Substitutions in a nanobody directed at Acidocella single-stranded DNA-binding protein

The target is the single-stranded DNA-binding protein from Acidocella.

Target sequence: MADINQVELMGRLGSDAEIRTTQSGRDVASFSIATDTGWYDKDKGEWRKNLHWHKIVTFQPGLIGVLRDKGKKGVRVIVNGELSYRAWRKDGETTDRSEAEIIVGNDGGINFIDRDRAEPA

Starting nanobody, numbered sequentially rather than by an antibody scheme: QVQLVESGGGLVQPRGSLRLSCAASGFEYVLIRRSWYRQAPGKEREMVSTINWNGDRTNYSDSVKGRFTISRDNAKNTVYLHMNSLKPEDTAVYYCNAGFNRYSPWGQGTQVTVSS

A model of the two together, with the target as the first chain:
Amino acid sequence: MADINQVELMGRLGSDAEIRTTQSGRDVASFSIATDTGWYDKDKGEWRKNLHWHKIVTFQPGLIGVLRDKGKKGVRVIVNGELSYRAWRKDGETTDRSEAEIIVGNDGGINFIDRDRAEPA
Amino acid sequence: QVQLVESGGGLVQPRGSLRLSCAASGFEYVLIRRSWYRQAPGKEREMVSTINWNGDRTNYSDSVKGRFTISRDNAKNTVYLHMNSLKPEDTAVYYCNAGFNRYSPWGQGTQVTVSS
């Protein structure tokens, strides 16, 4: 039985997707999405926010192509990917810095929710 | 919201064939792993087949391997399950899914009945 590393998020892009070319000549797309898993507080009669930002990265050429056209700020997507941590160390520091990313690979993907059903801002 | 609708089920004789379809609405594009599951009465829902976003990787449960074929048409946001050599134990309600998860709403499913 293989191990499991699966992340699914639904949220909106915070800015247009960025496409870059790596030193090896491979394209990569990245973007951030916001999720708000808030709840209704019955005792106070009001909604409570639970906002988080997630960095999404993909090297899949077909997905990069779609992201170039459709990966715009405010678009709502469902992302399936793998949780990954990038470790790096600034010169002169003794502690590694760590940043979480969601890598959308061959077994993942991105659903783009229909804009015709316009969502509240 | 987003909606997945299964179709193509029916009553079929043993060794018969059916093609199931799953259309997605509320999405401009569905470029994510798609799956077929099934649930017989009194049993847990079980995975049948999966296909990755561009269709170049497929997986099948042991019980259907060699008999069922999953495919997709991304231009139509549709996934298919081609079922051949059907057996009575394939009788179940068949559901499609999009993604890894349990958060996509499940549709009503489509009933497949293979007469014994």

All structures and binding outcomes below are computed predictions, and none is an experimental measurement.

1. The first round substitutes Arg33 to Lys in CDR1 and Asn101 to Gly in CDR3. Arg33 only grazes target Gln6, Asp107 and Gly108, while Asn101 lies against target Glu8 and hydrogen-bonds to it. The variant outperforms the starting design in silico and becomes the reference, on which further substitutions are made. Lys33 remains peripheral, and Gly101 hardly reaches Glu8, so the contacts do not explain the gain.

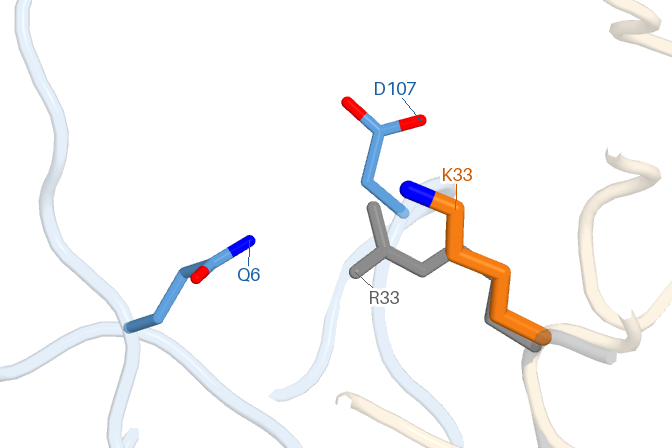
Arg33 to Lys near target Gln6 and Asp107, with the old side chain gray, the new one orange and target residues blue. In every panel, a dashed line is a polar contact in that particular model; the discussion ignores those that don't recur across predictions.

2. Leu31 to Met and Ile32 to Ser alter neighbors in CDR1. Leu31 rests on the target's helical Leu63 and Val66, and Ile32 on its strand residues Asn80, Gly109 and Asn111. In silico, the pair outperforms the reference and is carried forward. Met31 loses Val66 but preserves the Leu63 contact and backbone hydrogen bonds to target Ile110 and Asn111. Ser32 stays against Gly109 and hydrogen-bonds to Asn111, suggesting that a small hydroxyl group suits this polar patch, although its effect is not isolated.

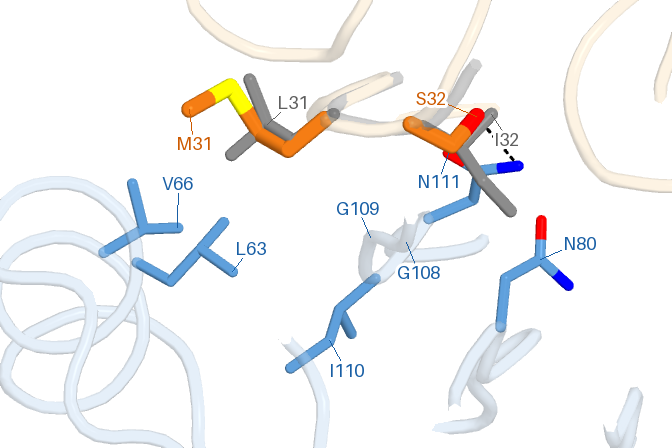
Leu31 to Met and Ile32 to Ser with target Leu63, Val66, Asn80 and Gly108 through Asn111.

3. This round combines Gly26 to Lys and Val30 to Thr in CDR1. Gly26 hydrogen-bonds to the backbone of target Asp114, and Val30 brushes target Ile110 and Asn111. The design underperforms in silico by a wide margin and is dropped. Thr30 settles against Asn111, but Lys26 loses the backbone bond, and binder Arg57 loses its salt bridge to target Asp107. Glycine may permit a loop shape that other residues adopt less readily.

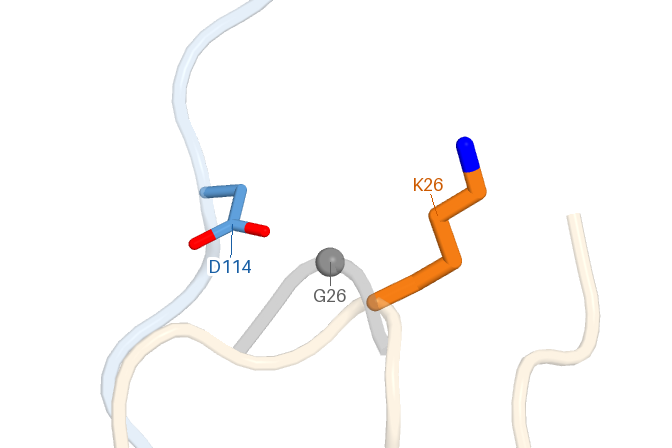
Gly26 to Lys beside target Asp114.

4. Phe27 to His in CDR1 accompanies Trp53 to Ser in CDR2. Phe27 covers target Ile78, Asn111 and Ile113, while Trp53 spans target Gln60, Gly62, Leu63 and Asn106. The variant greatly underperforms the reference in silico and is not kept. Its position on the target cannot be predicted reliably, so new contacts are unknown. Replacing large aromatic groups with smaller, polar ones plausibly removes too much buried surface.

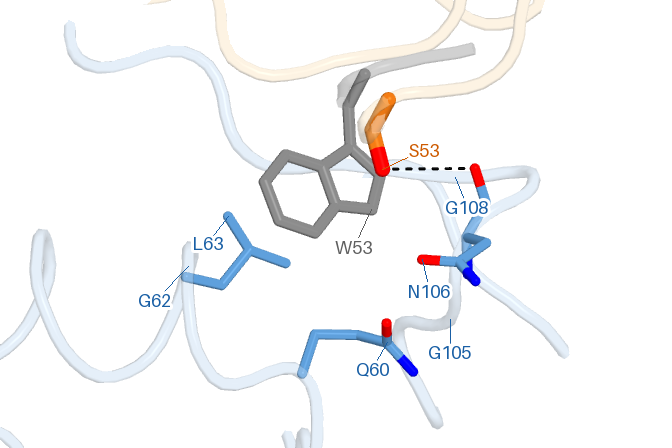
Trp53 to Ser with target residues including Gln60, Gly62, Leu63 and Asn106.

5. Ser32 to Ile and Gly101 to Asn restore starting residues in CDR1 and CDR3. Ser32 contacts target Gly109 and hydrogen-bonds to Asn111, whereas Gly101 skims target Glu8. This combination underperforms heavily in silico, and the reference stands. No dependable model of the complex emerges. Loss of the serine hydroxyl may contribute, but there are no contacts from which to judge either substitution.

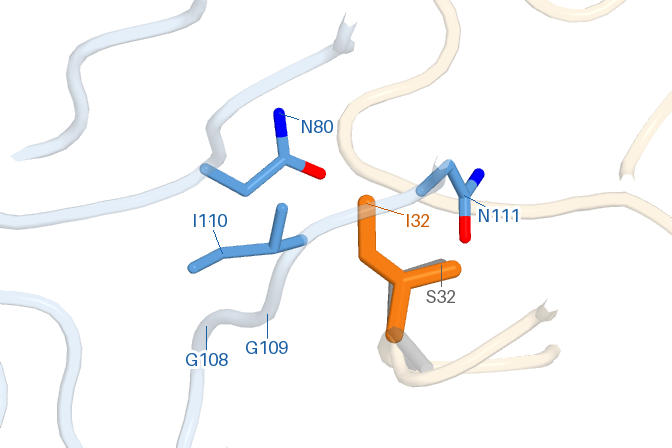
Ser32 to Ile with target Asn80 and Gly108 through Asn111.

6. Met31 to Leu in CDR1 is paired with Tyr103 to Asn in CDR3. The Met31 side chain touches target Leu63, and Tyr103 has a backbone hydrogen bond to target Glu8. The result outperforms the reference in silico and replaces it. Leu31 reaches target Val66 as well as Leu63, and binder Trp53 gains a hydrogen bond to target Gln60. Asn103 makes only glancing contact with target Glu8 and Ile78. Leucine may fit the helix better, though removing the tyrosine could also contribute.

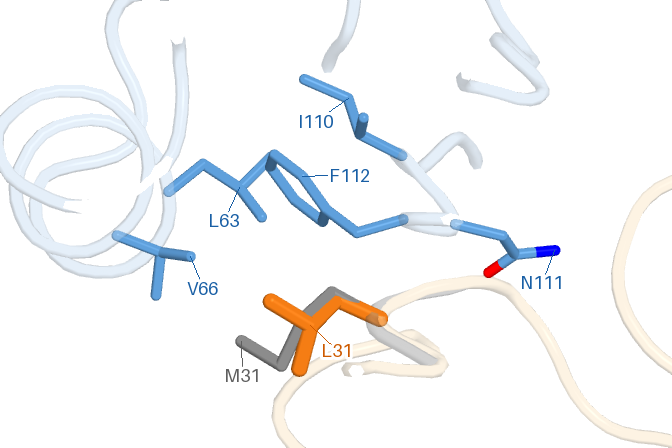
Met31 to Leu with target Leu63, Val66, Ile110, Asn111 and Phe112.

7. CDR1 receives Gly26 to Arg and Val30 to His. Gly26 pairs with the backbone of target Asp114, while Val30 sits loosely by target Ile110 and Asn111. The variant underperforms in silico and is set aside. Arg26 preserves the backbone bond and His30 adds a hydrogen bond to Asn111, but binder Phe100 loses its backbone bond to target Asn80. Extra bulk in CDR1 may disturb the seating of CDR3.

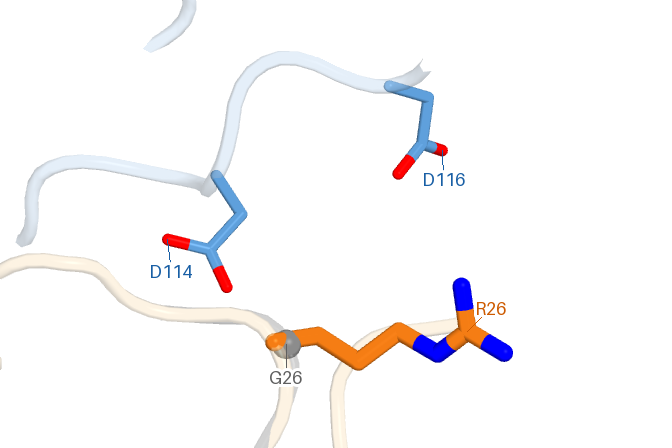
Gly26 to Arg near target Asp114 and Asp116.

8. The substitutions are Leu31 to Thr in CDR1 and Gly101 to Ile in CDR3. Leu31 lies on target Leu63 and Val66, and Gly101 scarcely meets target Glu8. In silico the design underperforms, leaving the reference unchanged. Thr31 still touches the helix and Ile101 engages Glu8, but the backbone pairing with target Ile110 gives way to a side-chain bond, and binder Trp53 loses target Gln60. A polar residue may suit the hydrophobic helix face less well.

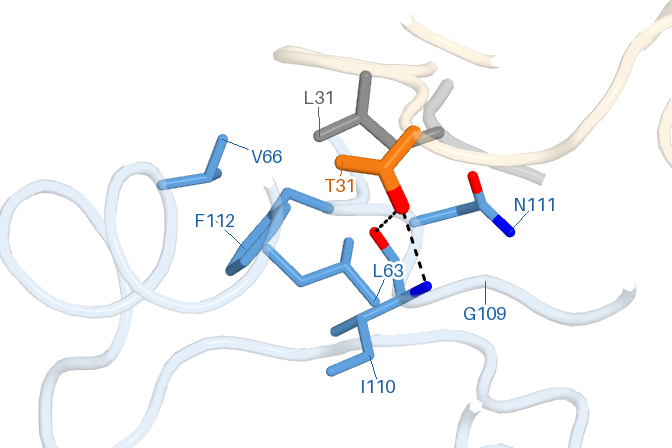
Leu31 to Thr with target Leu63, Val66 and Gly109 through Phe112.

9. Tyr29 to Phe joins Ser32 to Ile in CDR1. Tyr29 leans on target Lys70 and Phe112, and Ser32 hydrogen-bonds to target Asn111. The pair underperforms sharply in silico and is discarded. Phe29 reproduces the tyrosine's contacts, while Ile32 presses against target Asn80, Gly109 and Asn111 without the hydrogen bond. Together with round 5, this suggests a preference for serine at position 32, though neither round tests it alone.

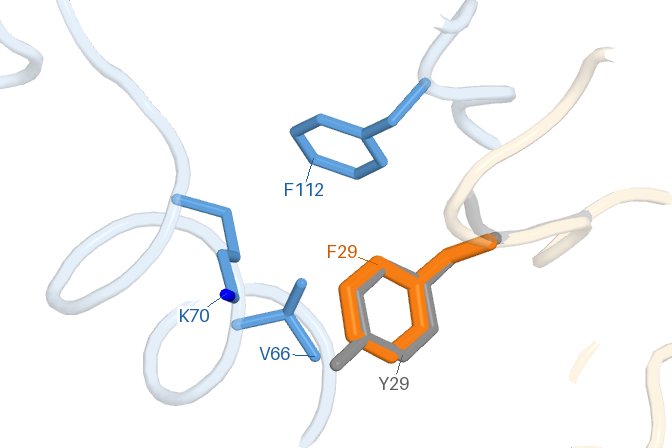
Tyr29 to Phe beside target Val66, Lys70 and Phe112.

10. Phe27 to Met and Tyr29 to Phe change the aromatic residues of CDR1. Phe27 contacts target Ile78, Asn111 and Ile113, and Tyr29 contacts target Lys70 and Phe112. The variant underperforms the reference in silico and is not adopted. Met27 trades Ile78 for Phe112, while Phe29 again keeps the old contacts. A flexible chain may cover the isoleucine patch less well than a ring, but the missing tyrosine hydroxyl could also matter.

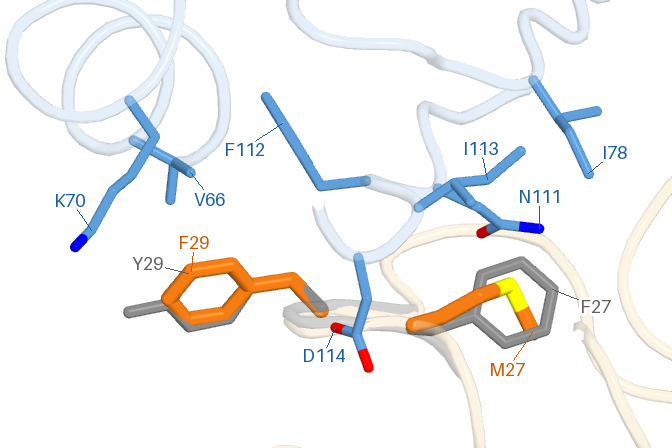
Phe27 to Met and Tyr29 to Phe with target Val66, Lys70, Ile78 and Asn111 through Asp114.

11. This round introduces Gly26 to Phe and Tyr29 to His in CDR1. The old residues pair with the backbones of target Asp114 and Phe112, respectively. By a large margin, the design underperforms in silico and is dropped. His29 retains the tyrosine's contacts, whereas Phe26 lies against target Arg117. Binder positions 26 and 28 both lose their bonds to Asp114, consistent with a distorted start to the loop.

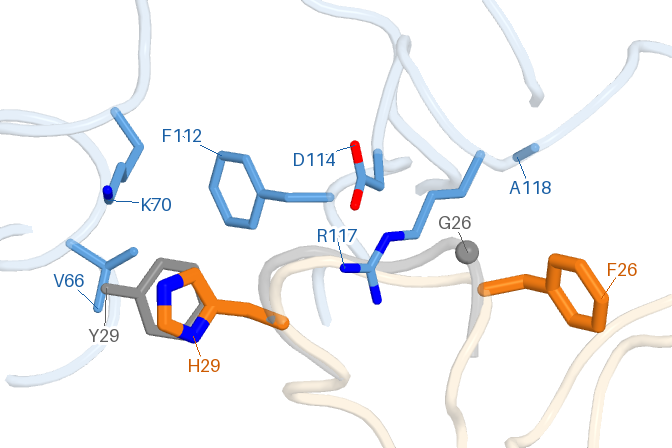
Gly26 to Phe and Tyr29 to His with target residues including Lys70, Phe112, Asp114 and Arg117.

12. Gly99 to Ser and Arg102 to His both fall in CDR3, where the old residues lightly touch target Asn80 and Glu8, respectively. The variant underperforms in silico, so the reference is retained. His102 stays marginal, and Ser99 gains a backbone hydrogen bond to target Asn111. However, binder Phe100 loses target Gln6 and Asn80, suggesting that a side chain at position 99 displaces its neighbor.

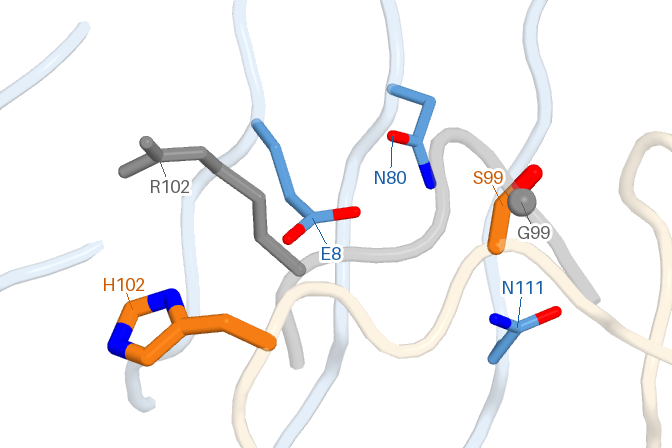
Gly99 to Ser and Arg102 to His with target Glu8, Asn80 and Asn111.

13. Gly26 to Asp in CDR1 is combined with Gly99 to Ser in CDR3. Gly26 bonds to the backbone of target Asp114, and Gly99 grazes target Asn80. In silico this design strongly underperforms and is not kept. Asp26 preserves the backbone bond and adds a salt bridge to target Arg117, while Ser99 bonds to target Asn80 and Asn111. Binder Phe100 again loses target Gln6 and Asn80. The new polar contacts apparently cannot offset the loss of glycine's conformational freedom.

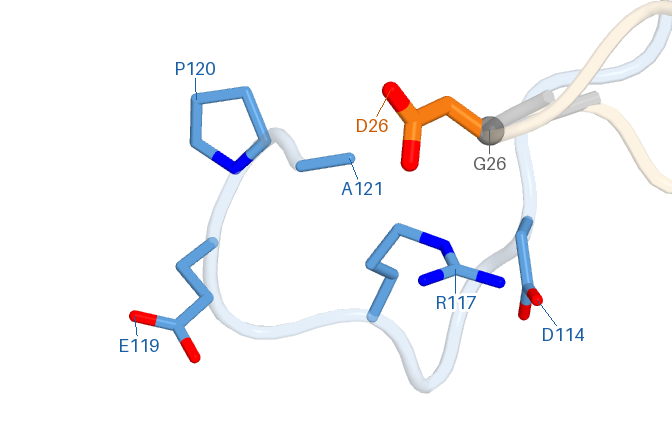
Gly26 to Asp with target Asp114, Arg117 and Glu119 through Ala121.

14. Asn52 to Ser in CDR2 comes with Asn103 to Leu in CDR3. Asn52 hydrogen-bonds to target Asn106, and Asn103 brushes target Glu8 and Ile78. The variant roughly matches the reference in silico and does not replace it. Ser52 touches Asn106 without the bond, binder Asn54 supplies one instead, and Leu103 rests on Ile78. These positions may be tolerant, or the effects may cancel.

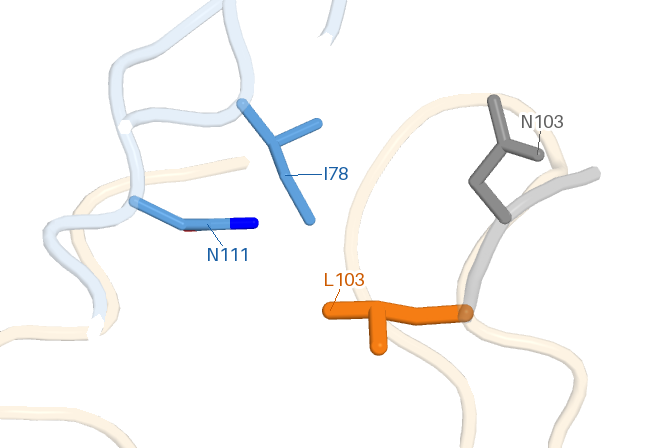
Asn103 to Leu near target Ile78 and Asn111, with the old binder superimposed on the new pose.

15. The round pairs Phe27 to Val in CDR1 with Asn103 to Gly in CDR3. Phe27 spreads across target Ile78, Asn111 and Ile113, while Asn103 only skims target Glu8 and Ile78. The design underperforms severely in silico and is discarded. Val27 reaches only Ile113, and Gly103 has no persistent contact. Binder Phe100 leaves target Gln6 and Asn80 for Ile78 and Asn111, possibly filling space vacated by the ring at position 27.

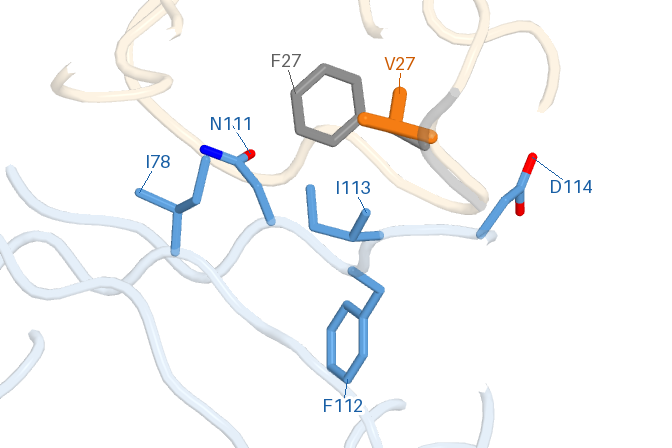
Phe27 to Val with target Ile78 and Asn111 through Asp114.

16. Lys33 to Arg in CDR1 accompanies Phe100 to Ile in CDR3. Lys33 lies loosely by target Asp107 and Gly108, whereas Phe100 sits against target Gln6, Val7 and Asn80. The pair underperforms in silico, and the reference holds. Arg33 is as peripheral as the lysine, but Ile100 loses the ring's contacts and merely grazes target Ile78. The loss of the aromatic side chain is therefore the likelier cause.

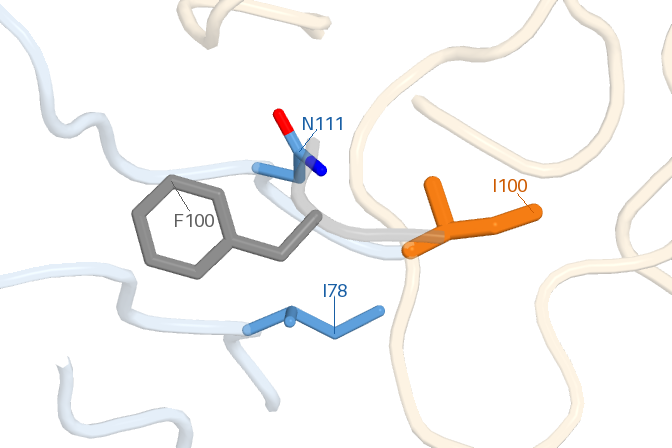
Phe100 to Ile near target Ile78 and Asn111, with the old binder superimposed on the new pose.

17. Gly26 to His and Val30 to His place imidazole rings in CDR1. Gly26 pairs with target Asp114, and Val30 has slight contact with target Ile110 and Asn111. The variant greatly underperforms in silico and is set aside. His26 keeps the backbone bond and His30 lies against Asn111, yet binder Phe100 shifts from target Gln6 and Asn80 to Ile78. As in round 7, larger residues here seem to unsettle CDR3.

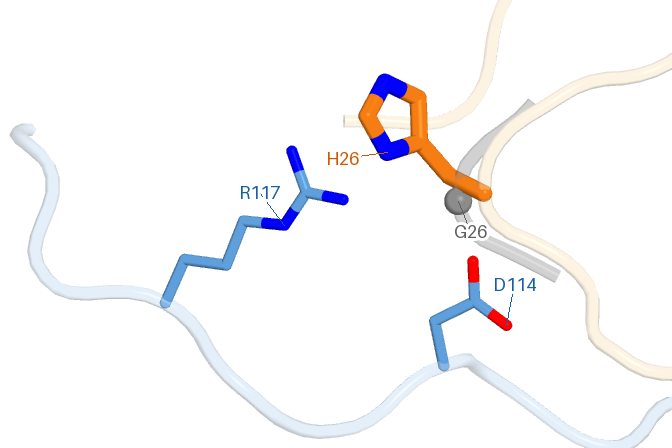
Gly26 to His beside target Asp114 and Arg117.

18. Leu31 to Phe in CDR1 is made with Arg57 to Leu in CDR2. Leu31 contacts target Leu63 and Val66, and Arg57 hydrogen-bonds to target Asn106. In silico, the design underperforms the reference and is not adopted. Phe31 keeps the helix contacts and adds target Phe112, but Leu57 hardly meets Asn106, and binder Trp53 loses its bond to target Gln60. The lost polar contacts may outweigh the added hydrophobic one.

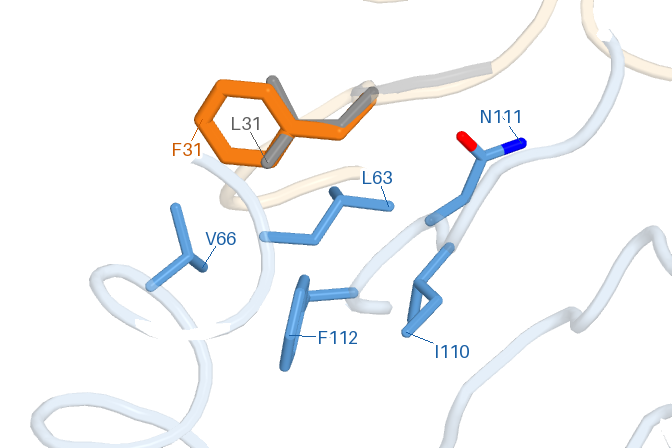
Leu31 to Phe with target Leu63, Val66, Ile110, Asn111 and Phe112.

The best design is the reference from round 6, which carries Ile32 to Ser, Arg33 to Lys, Asn101 to Gly and Tyr103 to Asn. It far outperforms the starting nanobody in silico, and its interface is predicted with confidence.

Final sequence: QVQLVESGGGLVQPRGSLRLSCAASGFEYVLSKRSWYRQAPGKEREMVSTINWNGDRTNYSDSVKGRFTISRDNAKNTVYLHMNSLKPEDTAVYYCNAGFGRNSPWGQGTQVTVSS

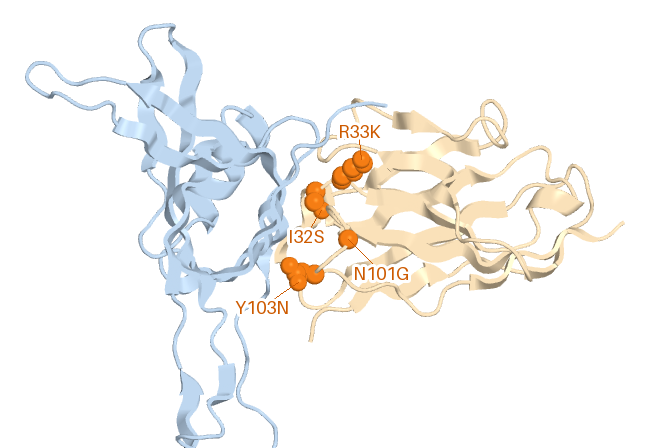
The final complex, with the target pale blue, the binder pale orange and side chains that differ from the start as orange spheres.

The predictions favor a binder whose CDR1 backbone hydrogen-bonds along target Ile110 through Asp114. Because substitutions come in pairs, the preferences at individual positions are inferences. They point to glycine at position 26, a hydrophobic ring at 27 over target Ile78 and Ile113, and tyrosine at 29 against target Lys70 and Phe112. Position 31 appears to suit leucine against the target helix, and position 32 a small hydroxyl residue facing target Asn111. Binder Glu28, which is never varied, forms a salt bridge with target Lys70.

Beyond CDR1, the favored design places Trp53 against target Gln60, Gly62 and Leu63, and surrounds target Asn106 with polar side chains at positions 52, 56 and 57. Binder Phe100 sits on target Gln6, Val7 and Asn80, flanked by glycines. The predictions disfavor adding side chains at binder positions 26 or 99, shrinking the aromatic residues, or returning isoleucine to position 32. An added hydrogen bond or salt bridge brings no predicted gain in binding in the variants where Phe100 loses its place.